A phenylalanine, set in a loop between a strand and a helix, was the most distinctive residue at this site on bacterial lipoyl synthase. The binder was a nanobody of 114 residues, numbered sequentially along its chain, as was the target.

Target sequence: MRRDNPGTKLEVLVPDFEGNWEALQLVLDERPDVLNHNTETVPRLYRRVRNRADYARSLELLRRAGEYRDRCHPAMFTKSGIMLGLGESLEEVRQALRDVREQGTDILTVGQYMRPTMKHLPVERYWSPEEFEGLRQEALSLGYRFVEAGPLVRSPYHAGRHRAGAEGACGHHS

Starting nanobody: QVQLQESGGGLVQAGGSLRLSCAASGSTSNIDYMGWYRQAPGKQREFVAISVGDIDAYAGSVKGRFTISRDNAKNTVYLQMNSLEPEDTAVYYCNVDVNNEDYWGQGTQVTVSA

Every structure and binding effect described here was computed, and none was measured.

In the starting model, that residue, the target's Phe17, lay against the binder's Phe47 and Ile50. The binder's CDR1 rested on the target's Leu13 and Pro15, its CDR2 reached the helix carrying Leu26, Val27 and Glu30, and its CDR3 met Asn38, Arg50 and Pro116. Each step made replacements in the incumbent, the best design so far, and was judged against it.

## Step 1: V52M

With V52M, binding to the target would probably be improved. The binder's Val52, in CDR2, had only grazed the target's Val12, Leu13 and Val27, whereas methionine settled against Val12, Val14 and Val27. The longer nonpolar side chain apparently filled a hydrophobic patch between strand and helix that valine could scarcely reach. This variant became the incumbent.

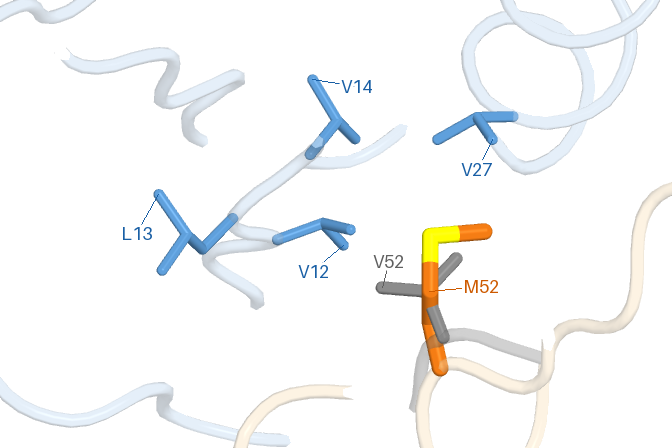
V52M beside the target's Val12, Leu13, Val14 and Val27, with the old side chain gray, the new one orange and target residues blue. Here and below, any dashes link polar atoms that lie close in one sampled model; the description keeps to bonds found in a majority of the models.

## Step 2: M52E

Put simply, M52E was predicted to make the binder stick far less tightly. Methionine had nestled among the target's valines, but with glutamate the binder could not be placed reliably. Burying a carboxylate costs it its water, and valines offer no polar partner in return, which likely explained the loss. Met52 stayed.

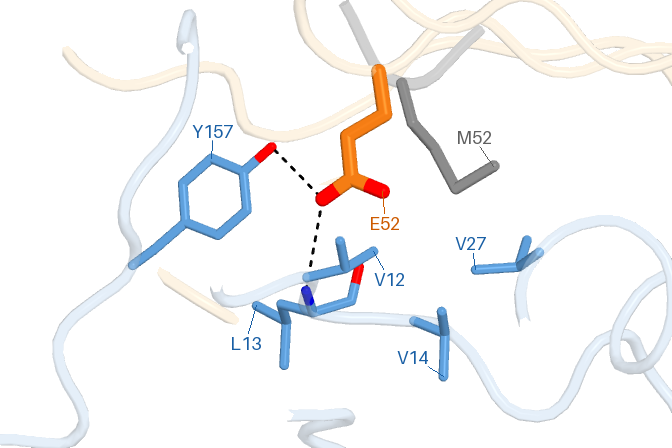
M52E with the target's Val12, Leu13, Val14, Val27 and Tyr157.

## Step 3: Y33K/D102S

In silico, Y33K/D102S lowered affinity sharply. The binder's Tyr33, in CDR1, had covered the target's Leu13 and Pro15, while Asp102, in CDR3, only brushed the target's Arg50 in the incumbent. The variant had no dependable binding geometry. Trading a ring for a charge on a nonpolar surface was a plausible cause, but the replacements were not tested separately. Both were dropped.

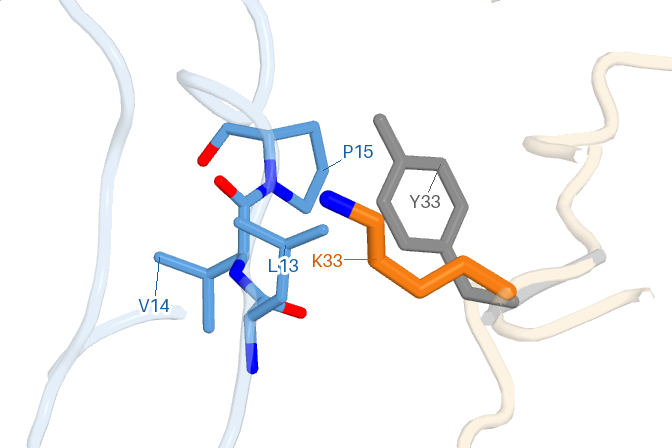
Y33K, laid onto the incumbent's pose, with the target's Leu13, Val14 and Pro15.

## Step 4: N30S

When N30S was introduced, the modelled complex was about as tight as before. The binder's Asn30, in CDR1, had leaned on the target's Tyr157, and the shorter serine made no lasting contact. That interaction evidently contributed little. The incumbent was unchanged.

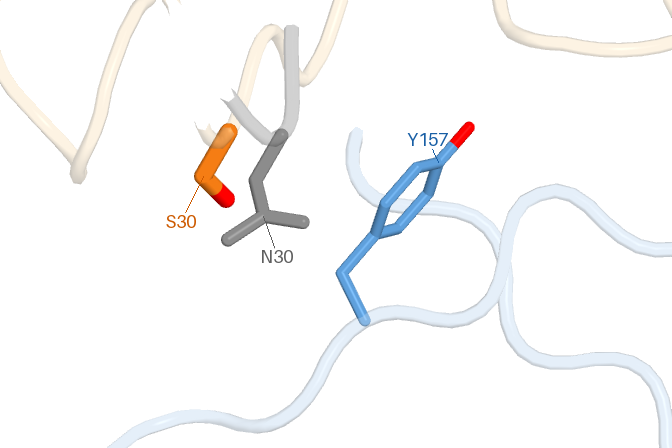
N30S with the target's Tyr157.

## Step 5: I31M

If I31M were made, binding would probably be compromised. Neither side chain at this CDR1 position touched the target consistently, yet the binder's Ala57 lost its contact with the target's Leu26. The local contacts did not explain the result, though isoleucine may have helped shape the loop. Ile31 was retained.

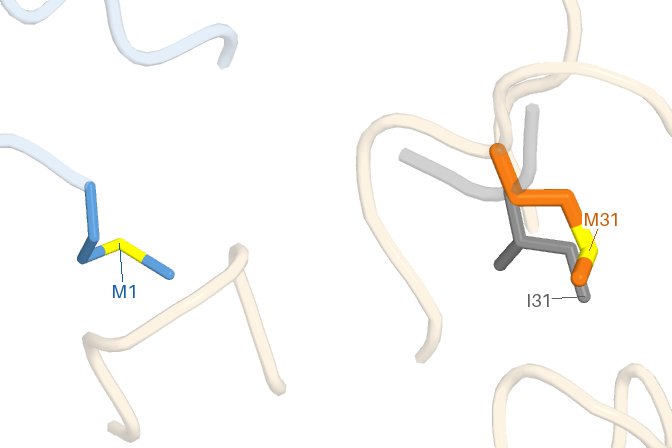
I31M with the target's Met1.

## Step 6: I55G/Y103E

I55G/Y103E was expected to loosen the binder's grip greatly. Its Ile55, in CDR2, had rested on Val27 and Glu30 of the target helix, while Tyr103, in CDR3, had no regular partner. No trustworthy arrangement emerged for the variant. Glycine removed a hydrophobic side chain and may have made the loop floppier, but the new glutamate could also have contributed. Neither was kept.

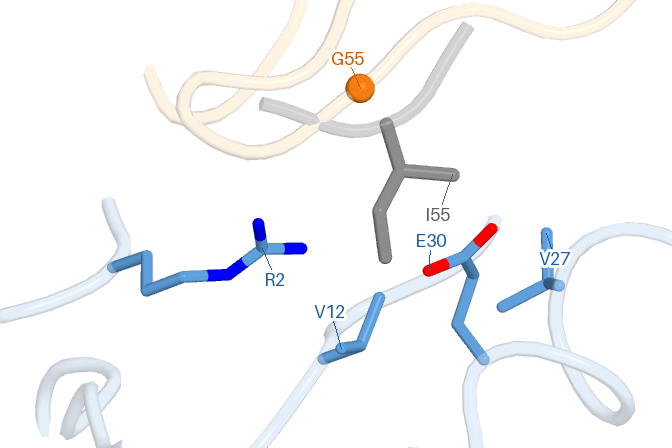
I55G, laid onto the incumbent's pose, with the target's Arg2, Val12, Val27 and Glu30.

## Step 7: D54S/E101F

In silico, D54S/E101F raised affinity for the target. In CDR2, the binder's Asp54 had sat near the like-charged target Asp4, and neutral serine instead lightly touched Leu10. In CDR3, Glu101 had only skimmed the target's Pro116, whereas phenylalanine lay against both Tyr113 and Pro116. The binder's Tyr33 also gained contact with the target's Val14.

Relief of charge repulsion and the fit of an aromatic ring against tyrosine and proline were both reasonable explanations, and their shares could not be separated. The pair entered the incumbent.

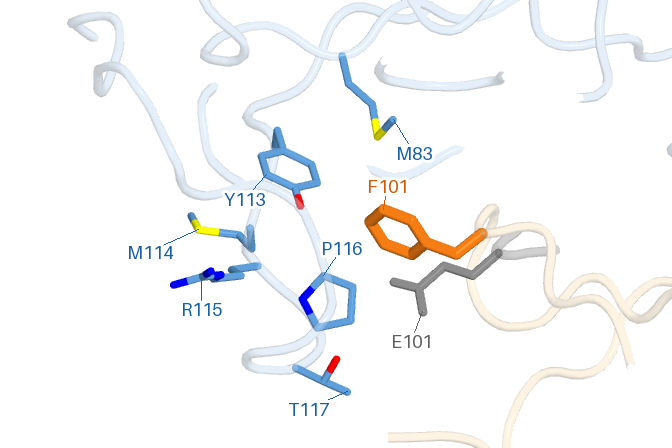
E101F with the target's Met83, Tyr113, Met114, Arg115, Pro116 and Thr117.

## Step 8: I55L

When I55L was introduced, the predicted complex was weaker. Leucine met the target's Val27 and Glu30 just as isoleucine had. Elsewhere, the binder's Tyr37 gained the target's Phe17, but its Met52 lost Val14. Moving the side-chain branch may have disturbed the neighboring CDR2 packing, suggesting that shape mattered here beyond hydrophobicity. Ile55 remained.

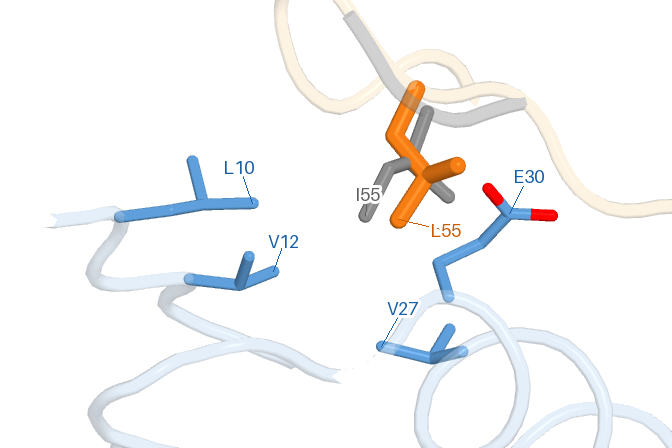
I55L with the target's Leu10, Val12, Val27 and Glu30.

## Step 9: M52L

With M52L, binding would probably be improved. Leucine kept methionine's contacts with the target's Val12, Val14 and Val27, and the binder's Phe101 additionally reached the target's His120. Leucine extends further than valine but is less flexible than methionine, so it may have filled the patch with less loss of freedom. Leu52 was carried forward.

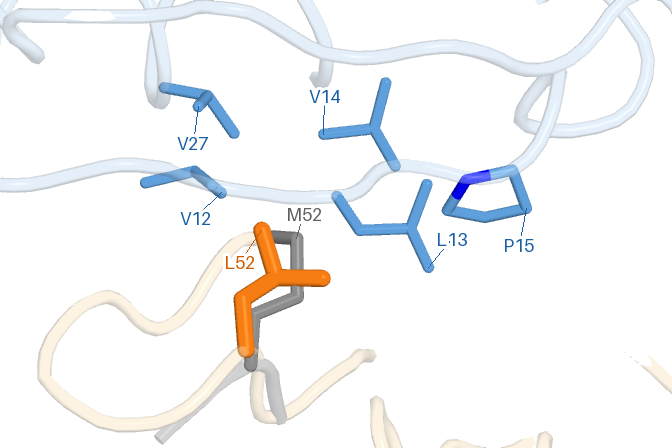
M52L with the target's Val12, Leu13, Val14, Pro15 and Val27.

## Step 10: D56L

Put simply, D56L made the binder stick less tightly in the model. Neither residue at this CDR2 position held a stable target contact, but the binder shifted. Its Tyr33 picked up the target's Phe17, and its Phe47 gained Glu22 and a backbone hydrogen bond to Asn20. In exchange, binder Asp32 and Tyr33 left the target's Leu13, and binder Tyr37 left Glu18.

The new contacts apparently did not repay those lost, and why the binder moved was unclear. Asp56 was kept.

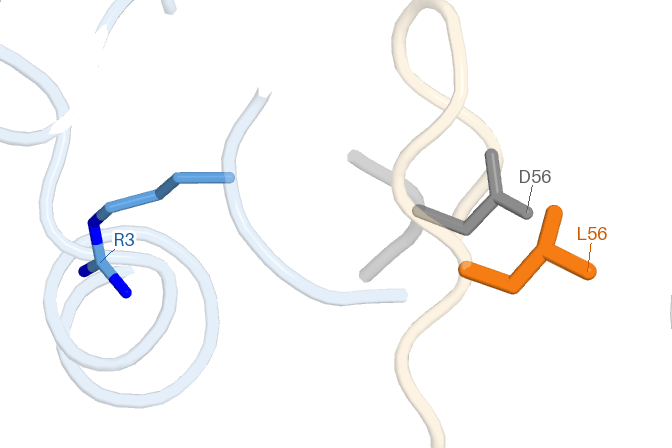
D56L with the target's Arg3.

## Step 11: D102E

In silico, D102E left affinity essentially unaltered. By now the binder's Asp102 had no persistent target partner, and the longer glutamate merely grazed the target's Pro15. Keeping the charge at a loosely engaged position seemed to matter little either way. The replacement was not adopted.

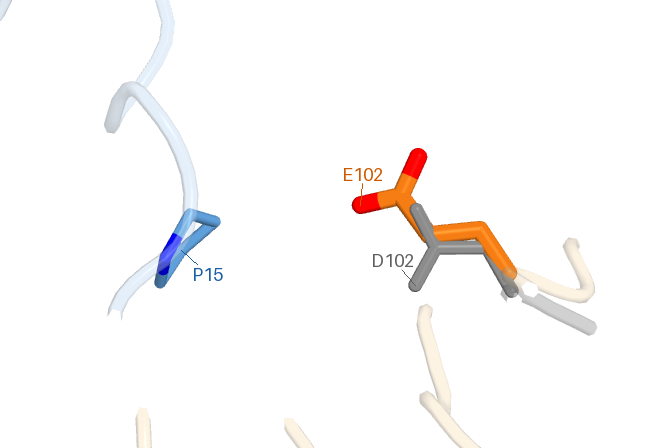
D102E with the target's Pro15.

## Step 12: Y33F

When Y33F was introduced, the computed complex was scarcely different. Phenylalanine covered the target's Leu13 and Pro15 as tyrosine had, and the binder's Gln1 gained a hydrogen bond to the target's Thr117. The ring therefore appeared to do the work, with the hydroxyl dispensable. The incumbent kept Tyr33.

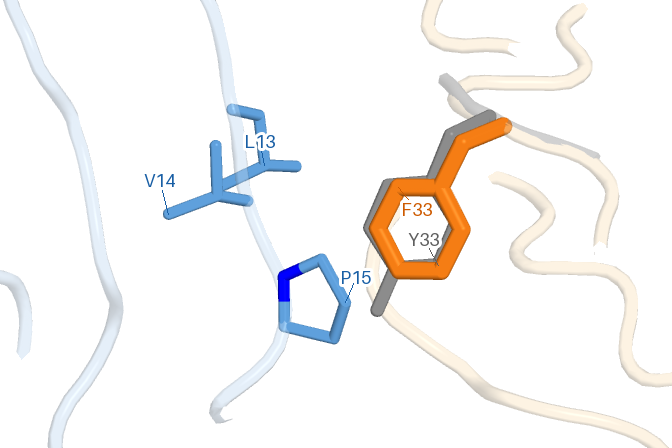
Y33F with the target's Leu13, Val14 and Pro15.

## Step 13: Y58D

If Y58D were made, binding would probably be largely untouched. Both side chains at this CDR2 position made only glancing contact with the target's Ala23 and Leu26. The binder's Ser54 gained contact with the target's Leu10, while its Leu52 lost Val12. A charge was presumably tolerated because the position lay at the rim. Tyr58 stayed.

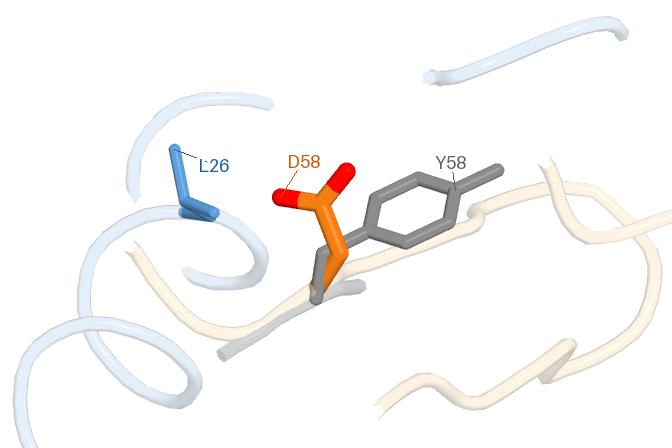
Y58D with the target's Leu26.

## Step 14: A57Y/Y103Q

A57Y/Y103Q was predicted to make the binder stick much less tightly. In CDR2, Ala57 had sat against the target's Leu26, and tyrosine reached Val27 as well. However, the binder shifted, its Leu52 losing the target's Val12 and its Ile55 losing Val27. In CDR3, Tyr103 had come to rest on the target's His120, which glutamine hardly reached.

The bulky new ring may have crowded CDR2 out of place, although the ring lost from CDR3 could also have mattered. Both replacements were discarded.

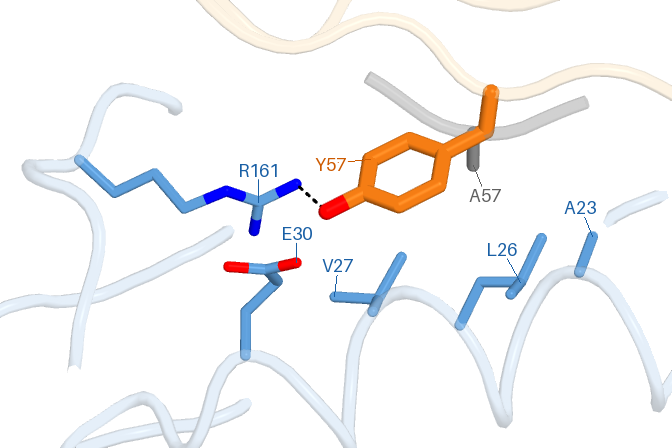
A57Y with the target's Ala23, Leu26, Val27, Glu30 and Arg161.

## Step 15: Y33I/L52I

In silico, Y33I/L52I lowered affinity substantially. The binder's Ile33 kept the target's Leu13 but gave up Pro15, and its Ile52 kept Val12 and Val14 but gave up Val27. Binder Asp32 also lost the target's Leu13, while Ile50 gained Phe17. Isoleucine, branched close to the backbone, seemed to span neither surface fully, though the blame could not be apportioned. The incumbent stood.

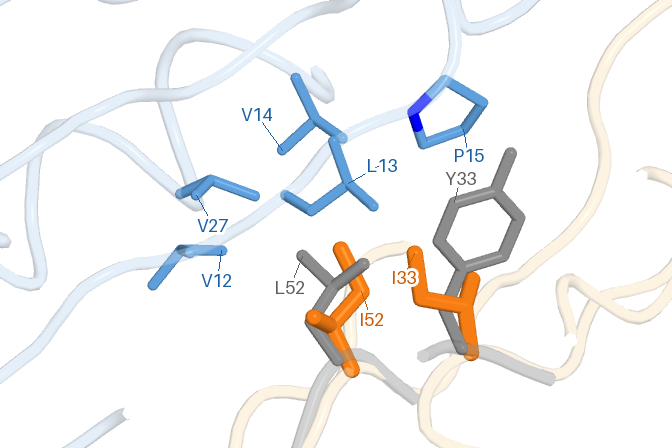
Y33I/L52I with the target's Val12, Leu13, Val14, Pro15 and Val27.

## The final design and the target's preferences

The best design was that of step 9, carrying V52L/D54S/E101F. It was predicted to bind far better than the start, and its interface was modelled with confidence.

Final nanobody: QVQLQESGGGLVQAGGSLRLSCAASGSTSNIDYMGWYRQAPGKQREFVAISLGSIDAYAGSVKGRFTISRDNAKNTVYLQMNSLEPEDTAVYYCNVDVNNFDYWGQGTQVTVSA

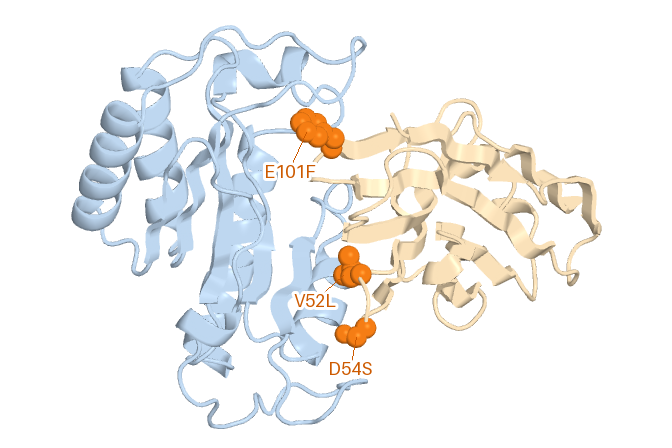
The final complex, with the target pale blue, the binder pale orange and side chains that differ from the start as orange spheres.

The predictions favored a nonpolar side chain with enough reach at binder position 52, leucine above all, against the target's Val12, Val14 and Val27. Beside it, they preferred isoleucine to leucine at 55, on the target's Val27 and Glu30. Tyrosine or phenylalanine served equally at 33, over the target's Leu13 and Pro15. Phenylalanine at 101, against the target's Tyr113, Pro116 and His120, and neutral serine at 54 were favored as a pair.

Other contacts in the final model went untested. The binder's Phe47 lay on the target's Phe17, Asn20 and Ala23, its Arg45 formed a salt bridge with Glu18, and its Asn100 hydrogen-bonded to Asn38. Binder positions 30, 58 and 102 each tolerated a replacement without predicted gain.

The predictions argued most clearly against burying a charge at binder position 52. On the evidence of paired replacements only, they also discouraged losing the ring at 33 or 103, glycine at 55, bulk at 57 and isoleucine at 52. They favored leaving the binder's Ile31 and Asp56 alone, although neither held a steady contact with the target.